# Shaping a nanobody interface against Avd

## The starting interface

The starting design is a 121-residue nanobody (VHH) set against a helical face of Avd, a bacterial diversity-generating retroelement protein. All structures and binding effects described here are computed, not measured.

Target sequence: MVELSRMEVRADDVIQYGYIAVKQFPKSEKFVLATRITDTMWELAALISSAIDAQYNSDKIKLMKEADRELRKLRIMVRNSMKLGFLPFKKYEHWSKLNDELGRMIGAWMRQISNRKG

Starting nanobody: QVQLVESGGGSVQAGGSLRLSCAASGYTSSIRYMAWFRQAPGKGDERVAVILTKLDVANYADSVKGRFTISQDNAKNTVYLQMNSLKPEDTALYYCASSSRGLSRRSFDNWGQGTQVTVSS

Modelled complex:
């Protein structure tokens, strides 16, 4: 069983590390790429919290699918931040690990809700 | 335990400003997020602003972005909501809440009694 408090903690870890990481971006990119990244991280966390709070499993799955899409957007921006030289490889690696862990939790939770096994 | 007390509500004409305060007491070291929620008549509640207290970073609902600012004074264990360019649709009971965990509603385990904000045309 996926523990909901652990998933919320991982989403918070993504946000906290993301803010640390984007501090290092060139000033010119802070108004564009960094803002897009931080908006995406907050939307991801909001979708997860809404899914946890939703009453019906169909709504939970719908919201978690949306969260998974936001996470894919975040992965793309994080990878491109590294490719563009805004983000050192060590920070990219750590941030990607946090994102991957959250993605696995999202997937596991959706599978758990879809299964009828008691 | 954490206790939250709101103040600063009142009546104001459209275009005006108000500043809400939320004083926290008790086991405040456990607080990870502070948030302002509001409930307008006939509507569900809405989280309008949240601050991650450790990093002093904030996020806002689209309906208030650019007009409202959440801030904190750690020395006083107090969180503020500066509300500018107020509109009649901002009329609501405003609640302060704290979370020791995450952003889901169930994670907000401490709630204030609320303070009324009324914006007239």
């Amino acid at each position: 069983m996926v523990e909901l408090s652990r998933m919320e903690v991982r989403a918070d870890d993504v946000i906290q590390y993301g803010y640390i990481a984007v501090k290092q971006f060139p000033k010119s990119e802070k108004f564009v790429l960094a803002t897009r990244i931080t908006d995406t991280m907050w939307e991801l966390a909001a979708l997860i919290s809404s899914a946890i709070d939703a009453q019906y499993n169909s709504d939970k799955i719908k919201l978690m699918k949306e969260a998974d899409r936001e996470l894919r957007k975040l992965r793309i921006m994080v990878r491109n931040s590294m490719k563009l030289g805004f983000l050192p490889f060590k920070k990219y690696e750590h941030w990607s690990k946090l994102n991957d862990e959250l993605g696995r939790m999202i997937g596991a939770w959706m599978r758990q809700i879809s299964n009828r096994k008691g | 335990q954490v206790q939250l007390v709101e103040s600063g509500g009142g009546s104001v004409q459209a275009g005006g400003s108000l500043r809400l305060s939320c004083a926290a007491s008790g086991y405040t070291s456990s607080i990870r997020y502070m948030a302002w929620f509001r409930q307008a008549p006939g509507k569900g509640d809405e989280r309008v602003a949240v601050i991650l207290t450790k990093l002093d970073v904030a996020n806002y609902a689209d309906s208030v972005k650019g007009r409202f600012t959440i801030s904190q004074d750690n020395a006083k264990n107090t969180v503020y909501l500066q509300m500018n360019s107020l509109k009649p649709e901002d009329t609501a009971l405003y609640y302060c809440a704290s979370s020791s965990r995450g952003l889901s509603r169930r994670s907000f385990d401490n709630w204030g009694q609320g303070t009324q904000v009324t914006v007239s045309s």

Numbering runs sequentially along each chain and follows no antibody scheme. In CDR1, Arg32 forms a salt bridge and Tyr33 a hydrogen bond with target Asp12. CDR2 lies across the target's Gln16, Tyr19 and Trp42, while CDR3 hydrogen-bonds to its Glu8 and Asp53 and rests on its Trp42, Ser49 and Ile52.

## The loops along the helical face

If R32L, L55Y, N59Y and S107R are made, the nanobody is predicted to bind better. Leu32 trades the salt bridge for packing against target Asp12. Tyr55 extends from target Gln16 to Tyr19 and Ile20, and Tyr59 keeps target Trp42 while reaching Ala46 and hydrogen-bonding to Glu43. Arg107 turns a hydrogen bond with target Glu8 into a salt bridge, although binder Arg106 leaves target Ile52. Broader aromatic coverage and the new charge pair plausibly contribute, and all four changes enter the running best.

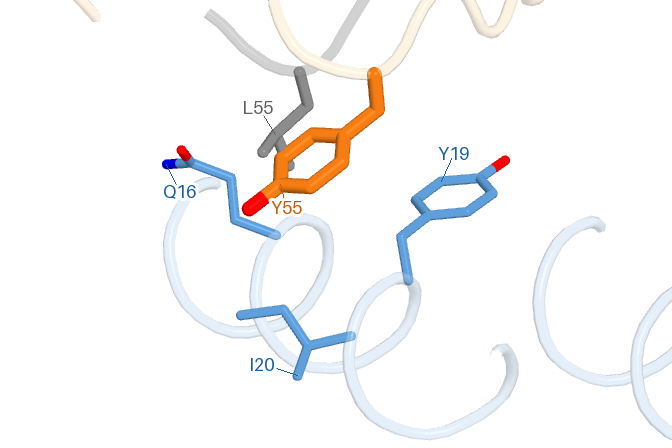
L55Y beside target Gln16, Tyr19 and Ile20, with the old side chain gray, the new one orange and target residues blue. Here and below, any dashes link polar atoms that lie close in one sampled model; a bond that most other predictions lack is treated as absent in the text.

Combining Y55T, Y59M and S104N greatly weakens predicted affinity, and the mutant cannot be placed reliably on Avd. Both new tyrosine rings disappear, and asparagine replaces a compact serine that hydrogen-bonds to target Glu8 beside Ser49 and Ile52. Any of these could be responsible.

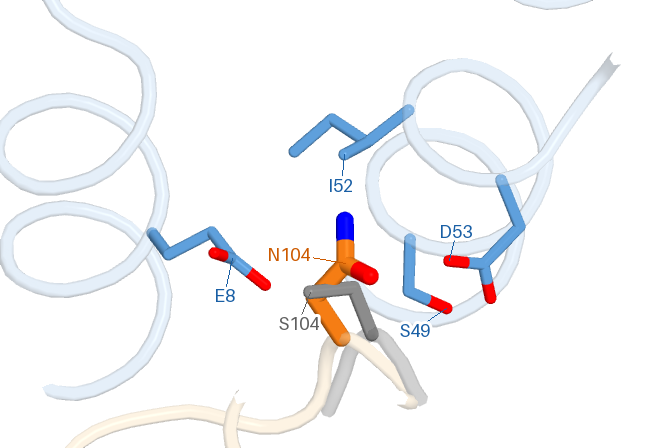
S104N overlaid on the earlier pose, with target Glu8, Ser49, Ile52 and Asp53.

## Position 33 and its neighbours

The Y33M change severely hurts predicted binding, leaving no dependable model of the complex. Tyr33 hydrogen-bonds to target Asp12 and lies against both Asp12 and Trp42. Flexible methionine has neither the hydroxyl nor the ring, so this lone substitution suggests that one or both are central to the interface.

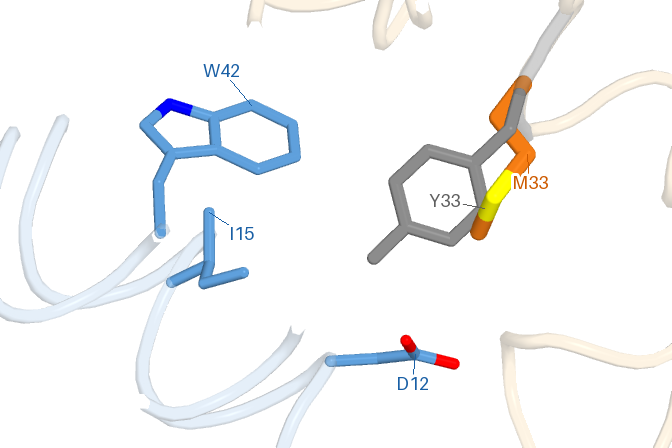
Y33M overlaid on the earlier pose, with target Asp12, Ile15 and Trp42.

The mutant with Y33I, L52F, Y55P and V57S is probably a much worse binder, and its placement is uncertain. Isolating a cause is impossible, though losing Tyr33 may suffice. Proline and serine also strip away surface that covered target Tyr19, while phenylalanine adds bulk where Leu52 meets target Trp42.

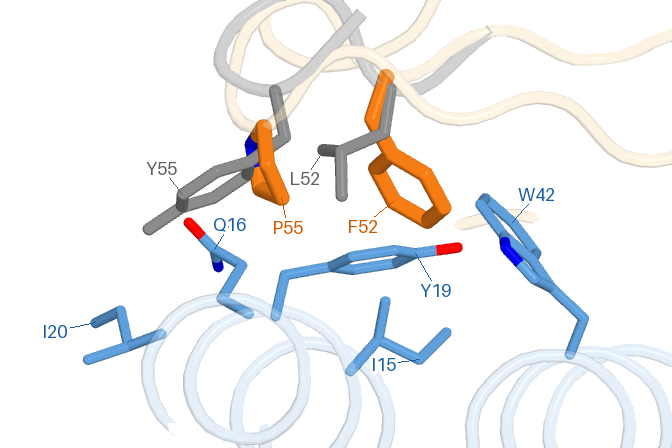
L52F and Y55P overlaid on the earlier pose, with target Ile15, Gln16, Tyr19, Ile20 and Trp42.

With Y33F, Y55P, Y59F and L103F, the nanobody is expected to bind far worse and finds no convincing orientation. The rings at 33 and 59 survive, but the hydroxyls that bond to target Asp12 and Glu43 do not. Losing the ring at 55 and enlarging Leu103 beside target Trp42 and Ala45 prevent a clean test of those hydroxyls.

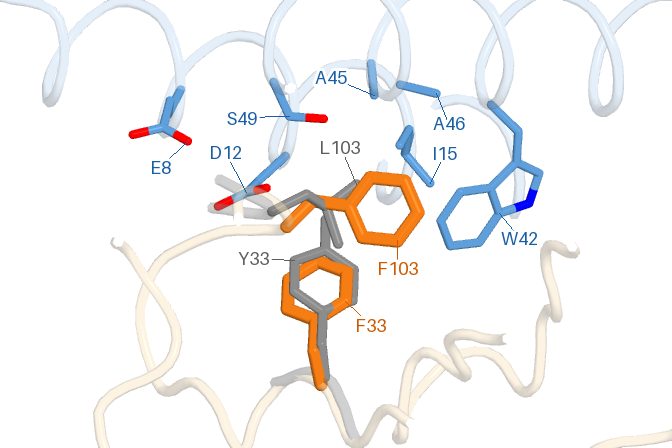
L103F and Y33F overlaid on the earlier pose, with target Glu8, Asp12, Ile15, Trp42, Ala45, Ala46 and Ser49.

## CDR2 and the flanking contacts

Introducing L32K, A58T, Y59N and R107N sharply lowers predicted affinity, with no trustworthy binding mode. Lysine could in principle pair with target Asp12, and Ala58 only grazes target Trp42. The likelier costs are Tyr59's contacts with target Trp42, Glu43 and Ala46, and the positive charge facing target Glu8.

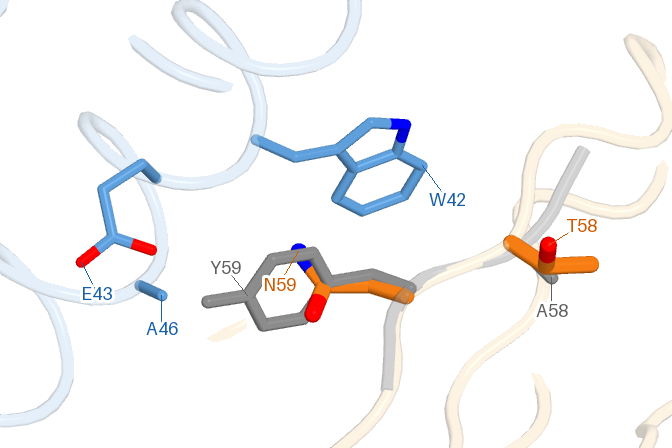
Y59N and A58T overlaid on the earlier pose, with target Trp42, Glu43 and Ala46.

The L32I, K54I and V57A changes help predicted binding. Ile32 leaves target Asp12 and just brushes Gln16, as Lys54 formerly did, and Ile54 has no lasting partner. The smaller Ala57 still meets target Tyr19, which binder Leu52 now reaches too, perhaps because CDR2 sits differently. Binder Arg101 gains a salt bridge with target Asp13, but Tyr55 loses target Gln16 and Ile20, and Gly102 loses its backbone bond to target Asp12. These mixed contacts do not clearly explain the gain. The mutant becomes the running best.

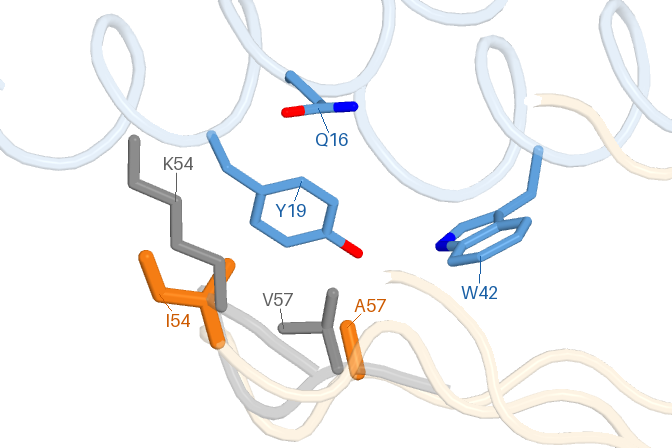
V57A and K54I with target Gln16, Tyr19 and Trp42.

Y59D, L103H, S104A and R105S together probably make a much poorer binder, whose position is unresolved. Aspartate would bring negative charge near target Glu43, histidine puts a polar ring where leucine met target Trp42, and alanine lacks the hydroxyl that bonded to target Glu8. Arg105 holds target Asp53 through its backbone, so the effect of serine there is harder to judge.

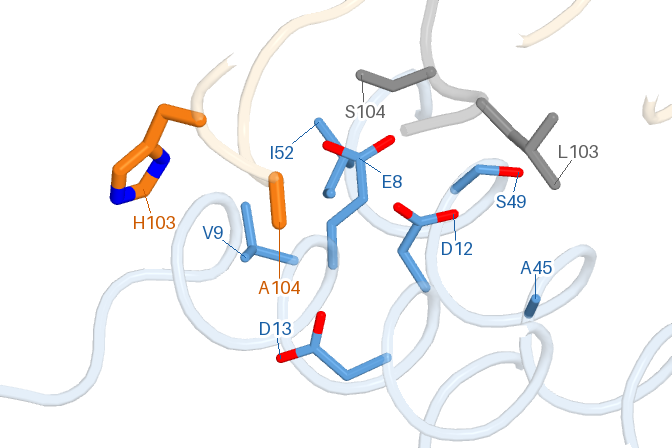
S104A and L103H overlaid on the earlier pose, with target Glu8, Val9, Asp12, Asp13, Ala45, Ser49 and Ile52.

If L52F, Y55L, A57V and Y59N are made, modelled binding is far worse and no orientation is credible. Positions 55, 57 and 59 revert to their starting residues, while position 52 grows between target Tyr19 and Trp42. The patch apparently depends on where the bulk sits, since a ring at 52 does not make up for the accompanying changes.

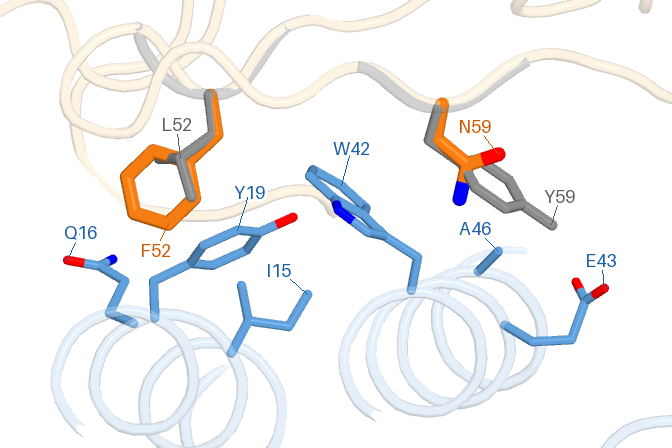
L52F and Y59N overlaid on the earlier pose, with target Ile15, Gln16, Tyr19, Trp42, Glu43 and Ala46.

## The region around target Asp12

On its own, I32L improves predicted affinity. Whereas isoleucine only skims target Gln16, leucine rests against Asp12. Binder Gly102 recovers its backbone hydrogen bond to that aspartate, although Arg101 loses its salt bridge with target Asp13. The two side chains are isomers, so leucine's more distant branch point probably fits better. Leu32 joins Ile54 and Ala57 in the running best.

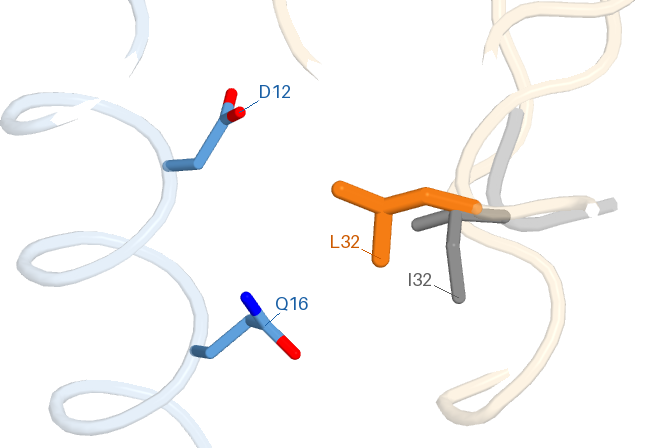
I32L with target Asp12 and Gln16.

The L32I, Y59F and L103Y changes badly hurt predicted binding, and the complex cannot be modelled with assurance. Isoleucine returns the less favoured shape to position 32, but an earlier running best tolerated it. Suspicion therefore falls more on the lost hydroxyl facing target Glu43, or on a tyrosine crowding the space beside target Trp42 and Ala45.

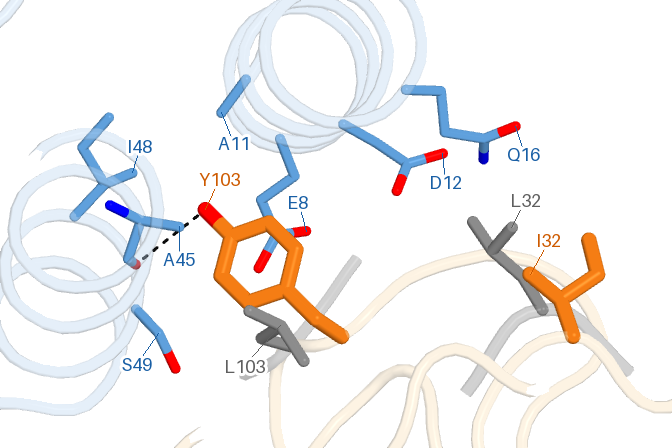
L103Y and L32I with target Glu8, Ala11, Asp12, Gln16, Ala45, Ile48 and Ser49.

The mutant carrying L32R, L52Y, R106N and R107N is probably a far worse binder. Binder Arg32 and Arg101 both form salt bridges with target Asp12, and Tyr52 adds target Ile15 to its neighbours. However, Gly102 loses its backbone bond to Asp12, and Asn107 keeps only a hydrogen bond to target Glu8, giving up the salt bridge and the bond to Ser5. Position 106 has little contact either way. Extra charge pairing at Asp12 seems not to offset these losses.

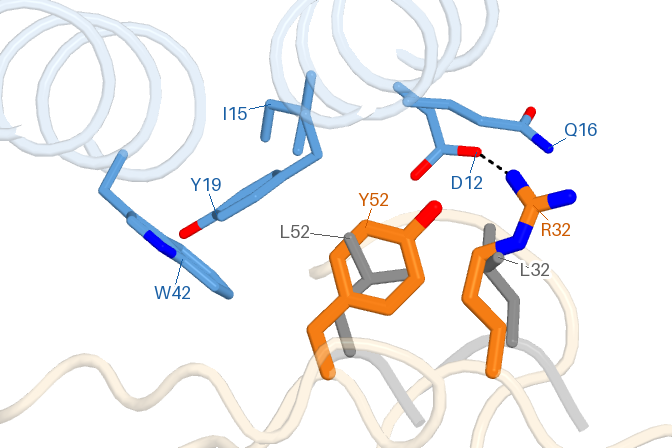
L52Y and L32R with target Asp12, Ile15, Gln16, Tyr19 and Trp42.

## The surfaces around target Trp42 and Glu8

With Y33F, A57V, Y59R and S104D, the nanobody is predicted to bind much worse, and its placement is doubtful. Arginine might pair with target Glu43, but it replaces a ring lying on Trp42. Position 33 loses its bond to target Asp12, position 57 regains bulk beside target Tyr19, and Asp104 would probably repel target Glu8.

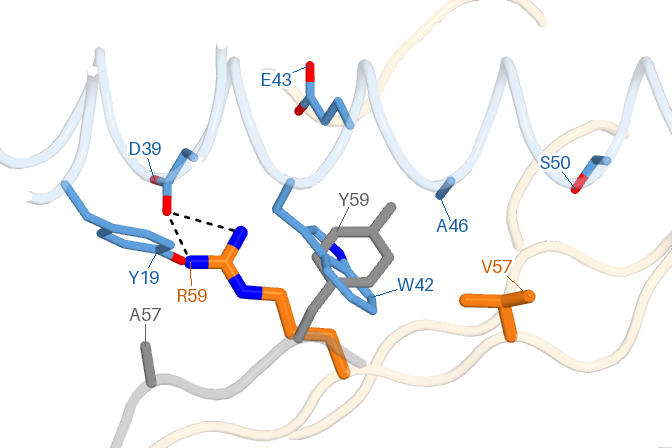
Y59R and A57V with target Tyr19, Asp39, Trp42, Glu43, Ala46 and Ser50.

Making Y55F, Y59N, S99A and L103A greatly reduces predicted affinity and yields no reliable arrangement. Phenylalanine preserves the ring facing target Gln16 and Tyr19, and Ser99 has no persistent contact to lose. Shrinking positions 59 and 103 together is the more plausible cause, since both cover target Trp42.

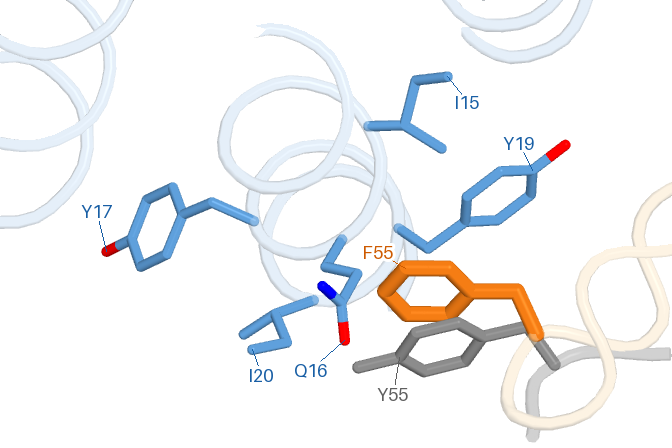
Y55F overlaid on the earlier pose, with target Ile15, Gln16, Tyr17, Tyr19 and Ile20.

The L52M, A57Y, L103F and S104F changes strongly hurt predicted binding. Met52 keeps leucine's partners, Tyr57 adds target Trp42 and a hydrogen bond to Asp39, and Phe104 spreads across target Ala11, Ala45 and Ile48, among others. Yet positions 103 and 104 lose their hydrogen bonds to target Glu8, with the Phe103 backbone switching to Asp12, and binder Leu32 and Tyr33 both leave that aspartate. The added bulk appears to displace the anchoring contacts, which a new salt bridge from Arg106 to target Glu8 does not redeem.

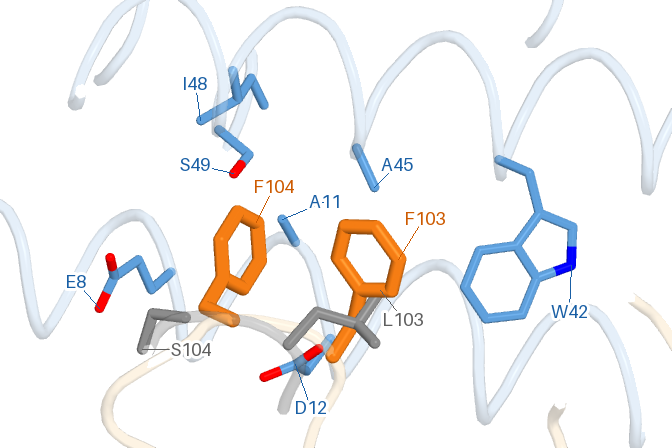
S104F and L103F, with the old binder overlaid on the new pose beside target Glu8, Ala11, Asp12, Trp42, Ala45, Ile48 and Ser49.

Restoring the starting residues through L32R, Y55L and Y59N probably gives a much worse binder. Arg32 regains its salt bridge with target Asp12, but Leu55 reaches only target Gln16 and Asn59 only target Trp42. Binder Leu52 also loses target Tyr19 and Trp42, and framework Arg47 loses its bond to target Ser49. Because Arg107 remains, the result supports Leu32, Tyr55 and Tyr59 as a group.

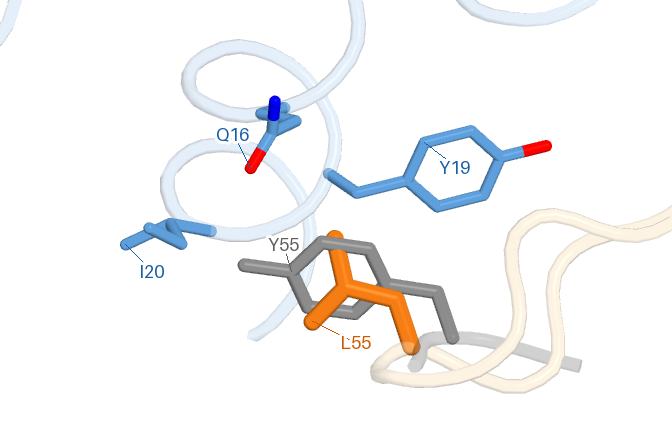
Y55L with target Gln16, Tyr19 and Ile20.

## What Avd asks of a binder

The best design overall is the I32L mutant, which differs from the start by R32L, K54I, L55Y, V57A, N59Y and S107R. It is predicted to bind far better than the starting nanobody, through a confidently modelled interface.

Final nanobody: QVQLVESGGGSVQAGGSLRLSCAASGYTSSILYMAWFRQAPGKGDERVAVILTIYDAAYYADSVKGRFTISQDNAKNTVYLQMNSLKPEDTALYYCASSSRGLSRRRFDNWGQGTQVTVSS

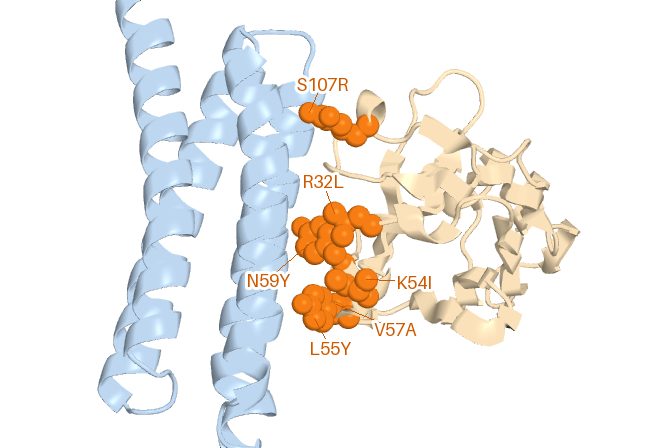
The final complex, with the target pale blue, the binder pale orange and side chains that differ from the start as orange spheres.

The clearest preferences in the predictions are tyrosine over methionine at binder position 33, against target Asp12 and Trp42, and leucine over isoleucine at 32. Evidence elsewhere comes from combined changes. It favours tyrosines at 55 and 59, covering target Tyr19 and Trp42, with the latter bonding to Glu43. Leucines at 52 and 103 complete this packing, while a small Ala57 suffices alongside Ile54, which has no steady contact. Target Glu8 appears best served by a compact hydrogen-bonding Ser104, a positive Arg107 and the backbone of positions 103 and 104.

The predictions argue against removing the contacting tyrosines, placing acidic residues opposite target Glu8 or Glu43, and crowding positions 52, 103 and 104 with aromatic rings. They also disfavour adding salt bridges or packing at the expense of the existing hydrogen bonds to target Glu8 and Asp12.